# Reshaping a minibinder for an XRE family regulator

A tryptophan sits on a short strand of our target, an XRE family transcriptional regulator from *Rhodococcus hoagii*. That strand and the neighboring helices form the site for a 94-residue minibinder.

The target sequence: MAYAIRLRRDELEHHMAAAGMTQQKDLAAAMHMSEPAISRALNHGRFGEGFIAGLLGAFPSLAFEDFFEIVAEERRYTVRQAAQRLGAPEAWYTEQLIAGVLPGRMIRSQWWLTERDIAACVDRLANSSRS

The starting binder: SRLAEALREMAAIVKKRARTPTAKRVVAILEDGVRYVEENGIRAEEIEEDDSAVMELLRRLKVKDEEGEAPEYLRRLGLTEEDIEEVIRLLRAL

Backbone model:
Amino acid sequence: MAYAIRLRRDELEHHMAAAGMTQQKDLAAAMHMSEPAISRALNHGRFGEGFIAGLLGAFPSLAFEDFFEIVAEERRYTVRQAAQRLGAPEAWYTEQLIAGVLPGRMIRSQWWLTERDIAACVDRLANSSRS
Amino acid sequence: SRLAEALREMAAIVKKRARTPTAKRVVAILEDGVRYVEENGIRAEEIEEDDSAVMELLRRLKVKDEEGEAPEYLRRLGLTEEDIEEVIRLLRAL
């Protein structure tokens, strides 16, 4: 189990409206970020430190808790992270996921792997070495 | 966008022949990719750097095409030779 930061989109939209920002491009301008970066954050929950800092900077009277919450969620590994942990090529891992040979799922248009998924790959590689 | 259109056409081609779980997963990735590209304004020039599942698939297919392996891969998805030629044409246009 890991902790993640989630954007409170309704709260953000409320504060945007209060500041006269009716479109995502207005927010992008205020935060000095690209519109695609804003869209990824709002629509897919994909943001990093720069988005967090930029949002707090654009609304200096507000705090982290006004825009974000801490939630517990199952830790996500990227295909790269999983492949590195196993000493396997990333491209090989991706092909196994597409073929359904290894477990994984696509969330917010990205592959999402868990500890259990990686463990299943380890077990499969151990069995494969006996052949 | 031309990327979204190419993905939509590829998805339609593969979906028409999709019988195996692998082919159906490819269709799902392509269709999700259309929505992703349209929602985020992704351009074809970003294929090499975007970290989405559909871009990983496209990059993998591009490598297979460069290595001469794309026709066999696509044939395993159930595509006819005509379908394979069209998918490769779309892929090379990106």

All structures and binding effects here are computed, not measured. Each mutant is compared with the template, the best design so far. Replacements are always in the binder, and the residues they contact are the target's.

## 1. What happens with histidine in place of Asp32 and aspartate in place of Ser52?

Asp32 touches Met106 and hydrogen-bonds to Ser109, which Ser52 also contacts. The mutant is predicted to bind worse and has no reliable pose. Either replacement could disturb the fit around Ser109.

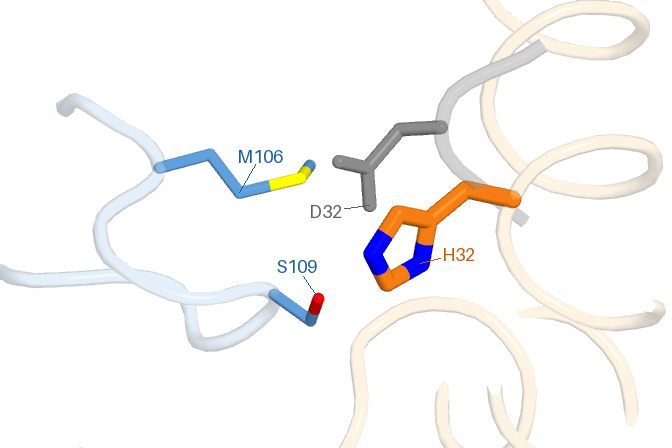
Histidine in place of Asp32 near Met106 and Ser109, with the old side chain gray, the new one orange and target residues blue. Only one of the repeated predictions is pictured each time, with dashes for its possible hydrogen bonds; the discussion ignores those that don't recur across predictions.

## 2. How about leucine in place of Asp51 and arginine in place of Lys64?

Asp51 hydrogen-bonds to Gln110, and Lys64 forms a salt bridge with Glu95. Predicted binding is worse, with the pose uncertain. Arginine keeps its charge while leucine gives one up, making leucine the likelier, though unproven, cause.

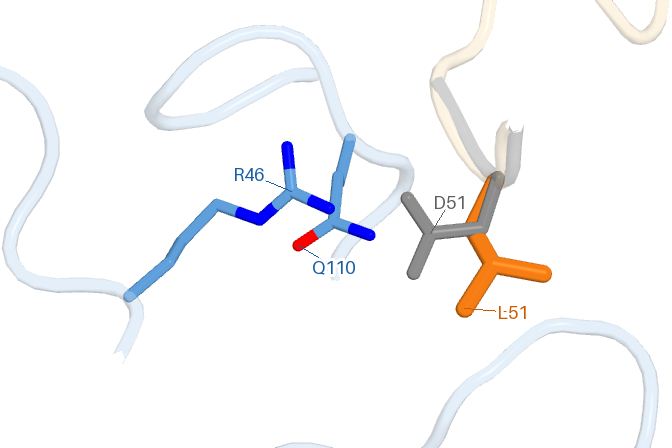
Leucine in place of Asp51, overlaid near Arg46 and Gln110.

## 3. What does asparagine in place of Glu56 do?

Glu56, on binder helix 3, hydrogen-bonds to Trp111 and lies near the similarly charged Glu90. This mutant is predicted to bind far better and becomes the template.

Asn56 rests against Val79 and Thr94 and hydrogen-bonds to Glu90, so removing the charge probably relieves repulsion. The interface also shifts: the binder's Leu57 reaches Ile98 and its Glu48 makes a backbone hydrogen bond with Arg80, while Asp51 releases Gln110.

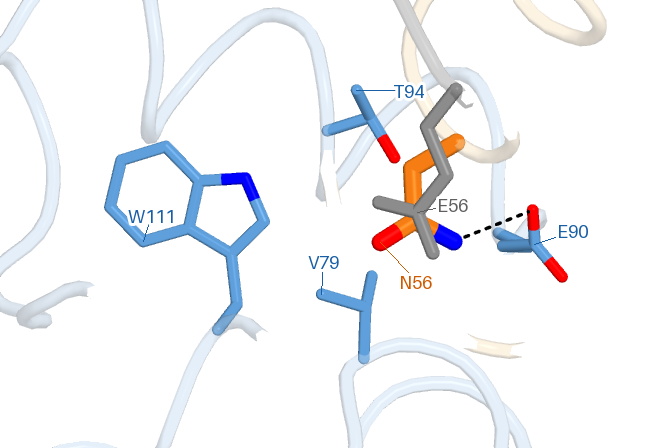
Asparagine in place of Glu56, with Val79, Glu90, Thr94 and Trp111.

## 4. What follows from isoleucine in place of Ala53 and aspartate in place of Asn56?

Ala53 touches Met106 and Trp111 and shares a backbone hydrogen bond with Ser109; Asn56 bonds to Glu90. The pair is predicted to bind far worse. Ile53 keeps those contacts and adds Gln110, but Asp56 only grazes Thr94. Restored negative charge near Glu90 is a plausible cause, though isoleucine's bulk may contribute.

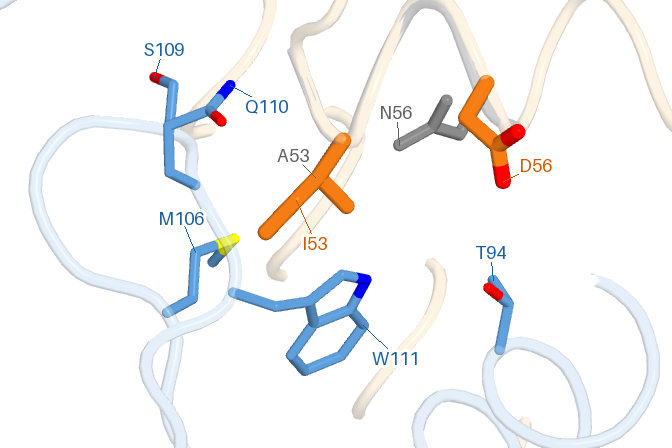
Isoleucine in place of Ala53 and aspartate in place of Asn56, with Thr94, Met106, Ser109 and Trp111.

## 5. What about tryptophan in place of Asp32?

Asp32, on binder helix 2, hydrogen-bonds to Ser109. Far worse binding is predicted, and no dependable pose emerges. The large ring probably fits poorly where a small carboxylate meets a hydroxyl.

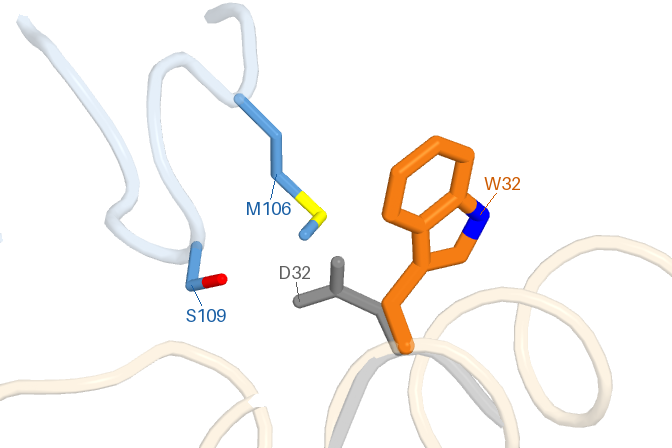
Tryptophan in place of Asp32, overlaid near Met106 and Ser109.

## 6. How do threonine in place of Arg35 and tyrosine in place of Arg59 fare?

Arg35 hydrogen-bonds to Ser109, while Arg59 pairs with Glu90 despite lying near the positive Arg80. The mutant is predicted to bind far worse and cannot be placed confidently. Losing either polar interaction might explain this.

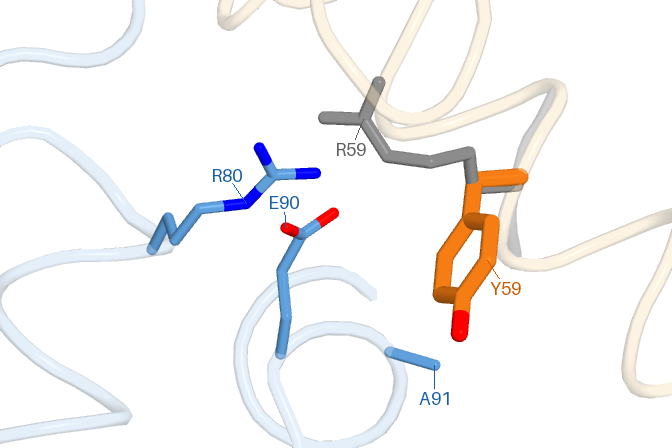
Tyrosine in place of Arg59, overlaid near Arg80, Glu90 and Ala91.

## 7. What does asparagine in place of Asp51 do?

Asp51, in a binder loop, now leans on Thr78. Predicted binding is far worse, without a trustworthy pose. Since asparagine has nearly the same shape, the charge probably matters, perhaps through attraction to the target's Arg80.

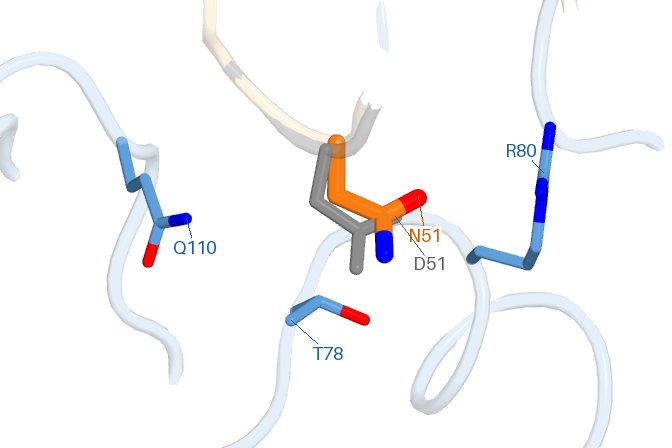
Asparagine in place of Asp51, overlaid near Thr78, Arg80 and Gln110.

## 8. What comes of serine in place of Glu49 and methionine in place of Arg60?

Glu49 only brushes Arg80. Arg60 lies along Ala91, Thr94 and Glu95, bonding to the Ala91 backbone and forming a salt bridge with Glu95. The mutant is predicted to bind better, so both replacements enter the template.

Ser49 remains peripheral, and Met60 covers the same helical patch without the polar bonds. The binder's Arg76 now pairs with Glu95, its Ile29 reaches Met106 and its Thr22 regains Ala99. A flexible nonpolar chain may suit the patch, but neither replacement is tested alone.

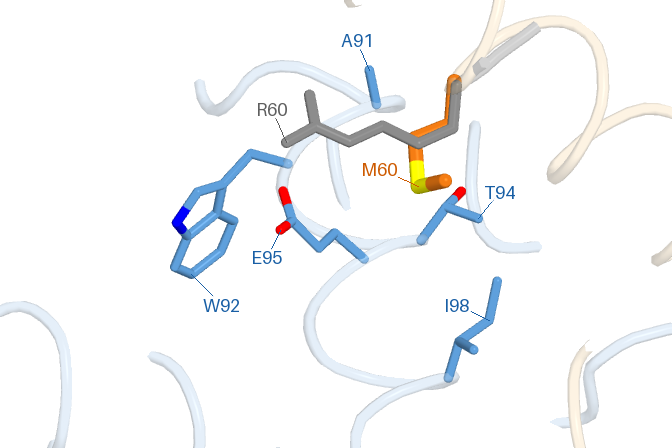
Methionine in place of Arg60, with Ala91, Thr94 and Glu95.

## 9. How about leucine in place of Arg25 and glutamate in place of Asp51?

Arg25 lies against Ile98; Asp51 touches Thr78 and now forms a salt bridge with Arg80. Predicted binding hardly changes, so the template stays. Leu25 still meets Ile98, and Glu51 keeps Thr78 but loses the bridge. Retaining negative charge may count for more than that particular bond.

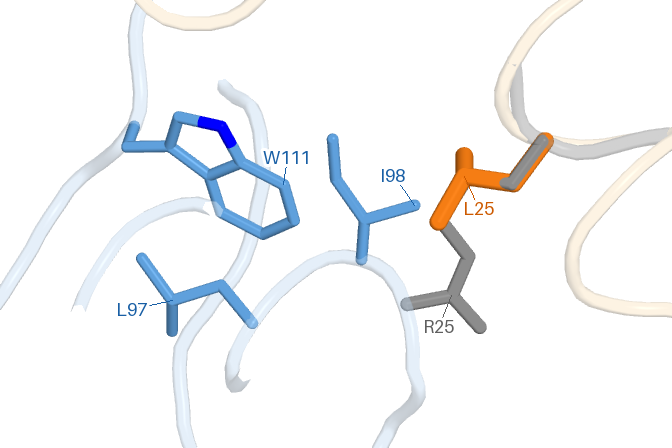
Leucine in place of Arg25, with Leu97, Ile98 and Trp111.

## 10. What happens with alanine in place of Asn56?

Asn56 contacts Val79 and Thr94 and bonds to Glu90. The mutant is predicted to bind about as well and is not kept. Ala56 scarcely reaches these residues, suggesting that asparagine's advantage comes mainly from being uncharged.

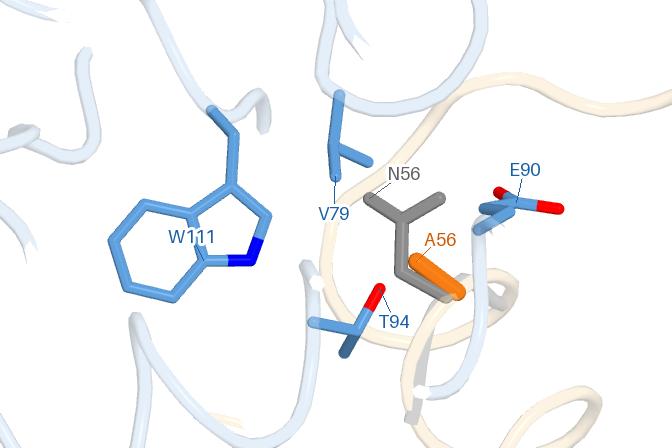
Alanine in place of Asn56, with Val79, Glu90 and Thr94.

## 11. What do alanine in place of Ser52 and valine in place of Met60 do?

Ser52 skims Ser109 and Gln110, while Met60 covers Ala91, Thr94 and Glu95. The prediction is essentially unchanged, as is the template. Ala52 sits much like serine. Val60 loses Glu95, as does the binder's Arg76, but covering Ala91 and Thr94 seems sufficient.

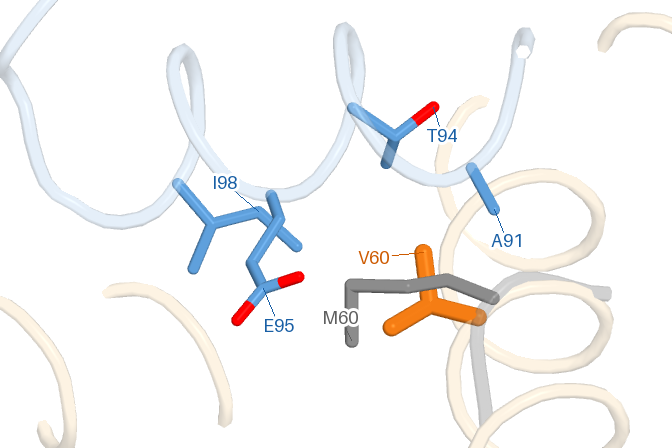
Valine in place of Met60, with Ala91, Thr94 and Glu95.

## 12. What about valine in place of Glu48?

Glu48 bonds to Arg80 through its backbone. Predicted binding stays level, and valine is not adopted. Val48 keeps the bond and the binder's Ser49 adds a similar one, so this loop contact appears indifferent to the side chain.

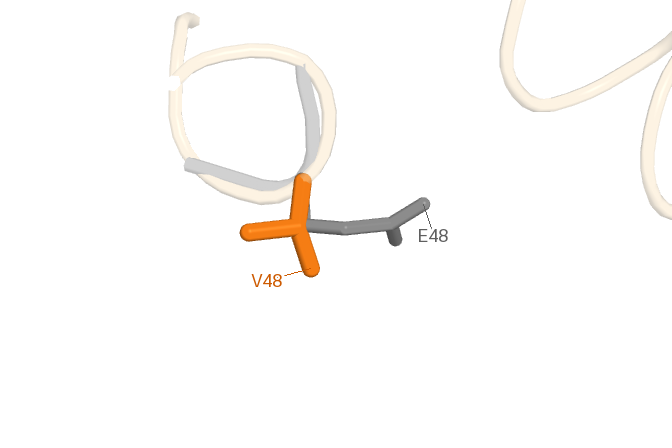
Valine in place of Glu48, with no target residue close enough to show.

## 13. How do glycine in place of Ala53 and valine in place of Asn56 fare?

Ala53 touches Met106 and bonds to the Ser109 backbone; Asn56 meets Val79, Thr94 and Glu90. Similar binding is predicted, leaving the template as it is. Gly53 loses Met106 but keeps the backbone bond. Val56 holds Val79 and Thr94, again suggesting that the Glu90 hydrogen bond is optional.

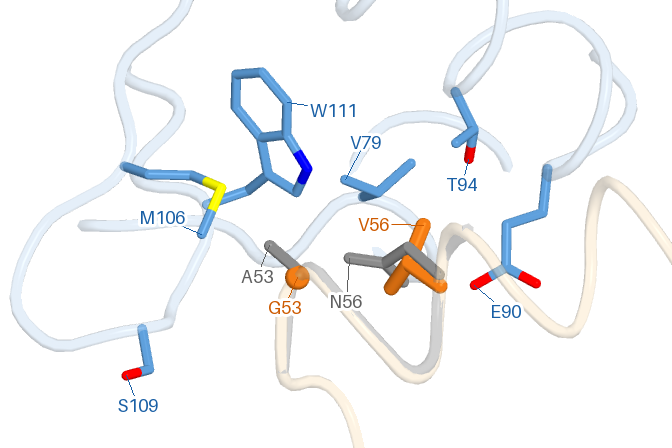
Glycine in place of Ala53 and valine in place of Asn56, with Val79, Thr94, Met106 and Ser109.

## 14. What follows from alanine in place of Asp32 and tyrosine in place of Ser52?

Asp32 hydrogen-bonds to Ser109, and Ser52 lightly touches Ser109 and Gln110. This mutant is predicted to bind far worse, with its placement unresolved. The lost bond, crowding by tyrosine or both could be responsible.

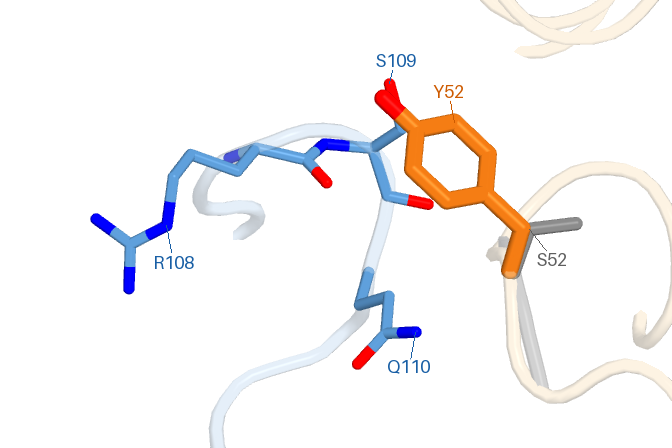
Tyrosine in place of Ser52, overlaid near Arg108, Ser109 and Gln110.

## 15. What does tyrosine in place of Arg76 do?

Arg76, on binder helix 4, forms a salt bridge with Glu95. Predicted binding is worse. Tyr76 finds no lasting partner, and the binder's Thr22 leaves Ala99. Positive charge may help here, although mutant 11 loses the same bridge harmlessly, so the bridge alone is no explanation.

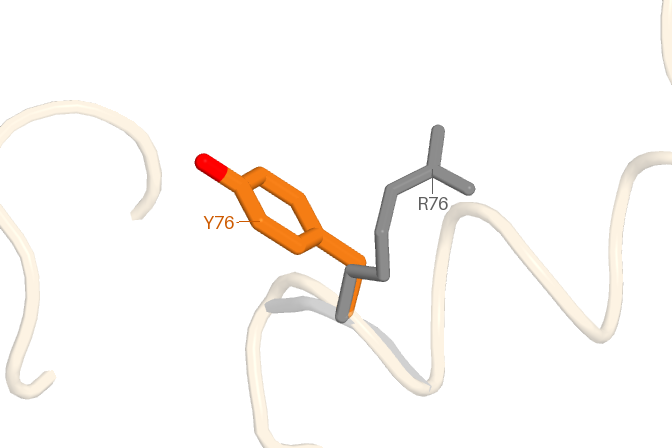
Tyrosine in place of Arg76, with no target residue close enough to show.

## 16. How about lysine in place of Thr22 and tryptophan in place of Arg25?

Both original residues rest on Ile98, and Thr22 also meets Ala99. The mutant is predicted to bind comparably and is not carried forward. The new side chains keep those contacts, and Trp25 adds Met106. However, the binder's Ile29 leaves Met106 and its Leu57 leaves Ile98, perhaps cancelling any gain.

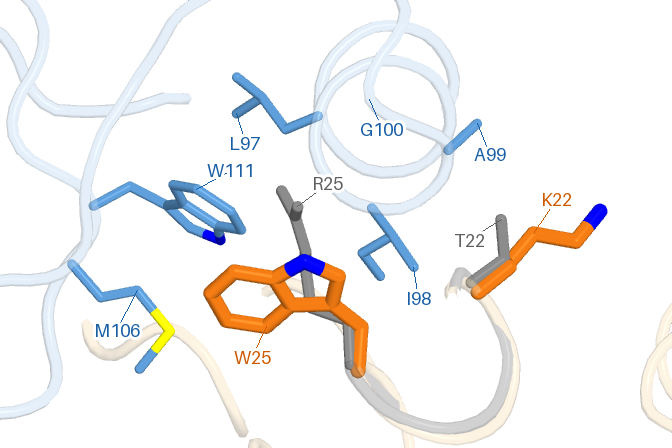
Lysine in place of Thr22 and tryptophan in place of Arg25, with Ile98, Ala99 and Met106.

## 17. What comes of threonine in place of Tyr36 and tryptophan in place of Glu48?

Tyr36 lies against Ser109, and the Glu48 backbone bonds to Arg80. Little change in binding is predicted, and the template stands. Thr36 hydrogen-bonds to Ser109, apparently an even trade, while Trp48 preserves the backbone bond.

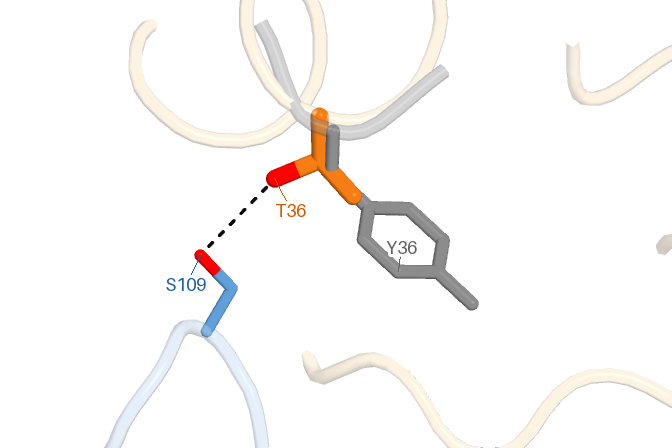
Threonine in place of Tyr36, beside Ser109.

## The resulting design

The best design is mutant 8, with serine in place of Glu49, asparagine in place of Glu56 and methionine in place of Arg60. It has a confidently modelled interface and is predicted to bind far better than the starting binder.

Its sequence: SRLAEALREMAAIVKKRARTPTAKRVVAILEDGVRYVEENGIRAEEIESDDSAVMNLLRMLKVKDEEGEAPEYLRRLGLTEEDIEEVIRLLRAL

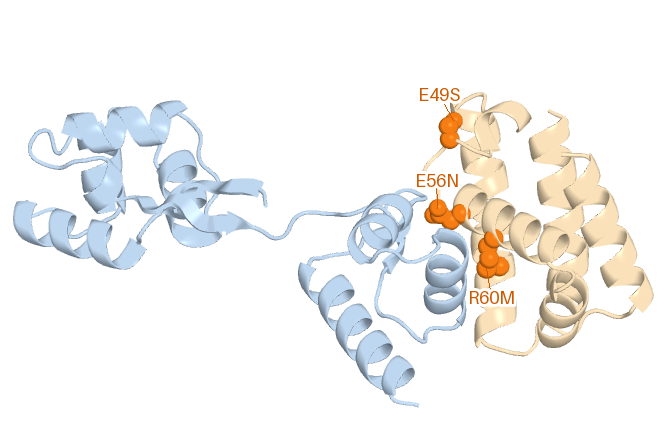
The final complex, with the target pale blue, the binder pale orange and the changed side chains as orange spheres.

## What this target wants

The predictions favor an uncharged residue at binder position 56, facing the target's Val79, Glu90 and Thr94. Asparagine, alanine and valine all serve, whereas acids are best avoided. They also favor negative charge at 51, near Thr78 and Arg80, and arginine over tyrosine at 76, near Glu95. Methionine or valine suits position 60, over Ala91 and Thr94.

Around the target's Ser109, they favor keeping Asp32 and small residues at 52 and 53, and avoiding tryptophan at 32. Binder residues Arg35 and Arg59 seem worth preserving, though they are only tested together. Positions 22, 25, 36 and 48 tolerate quite different side chains with no predicted gain.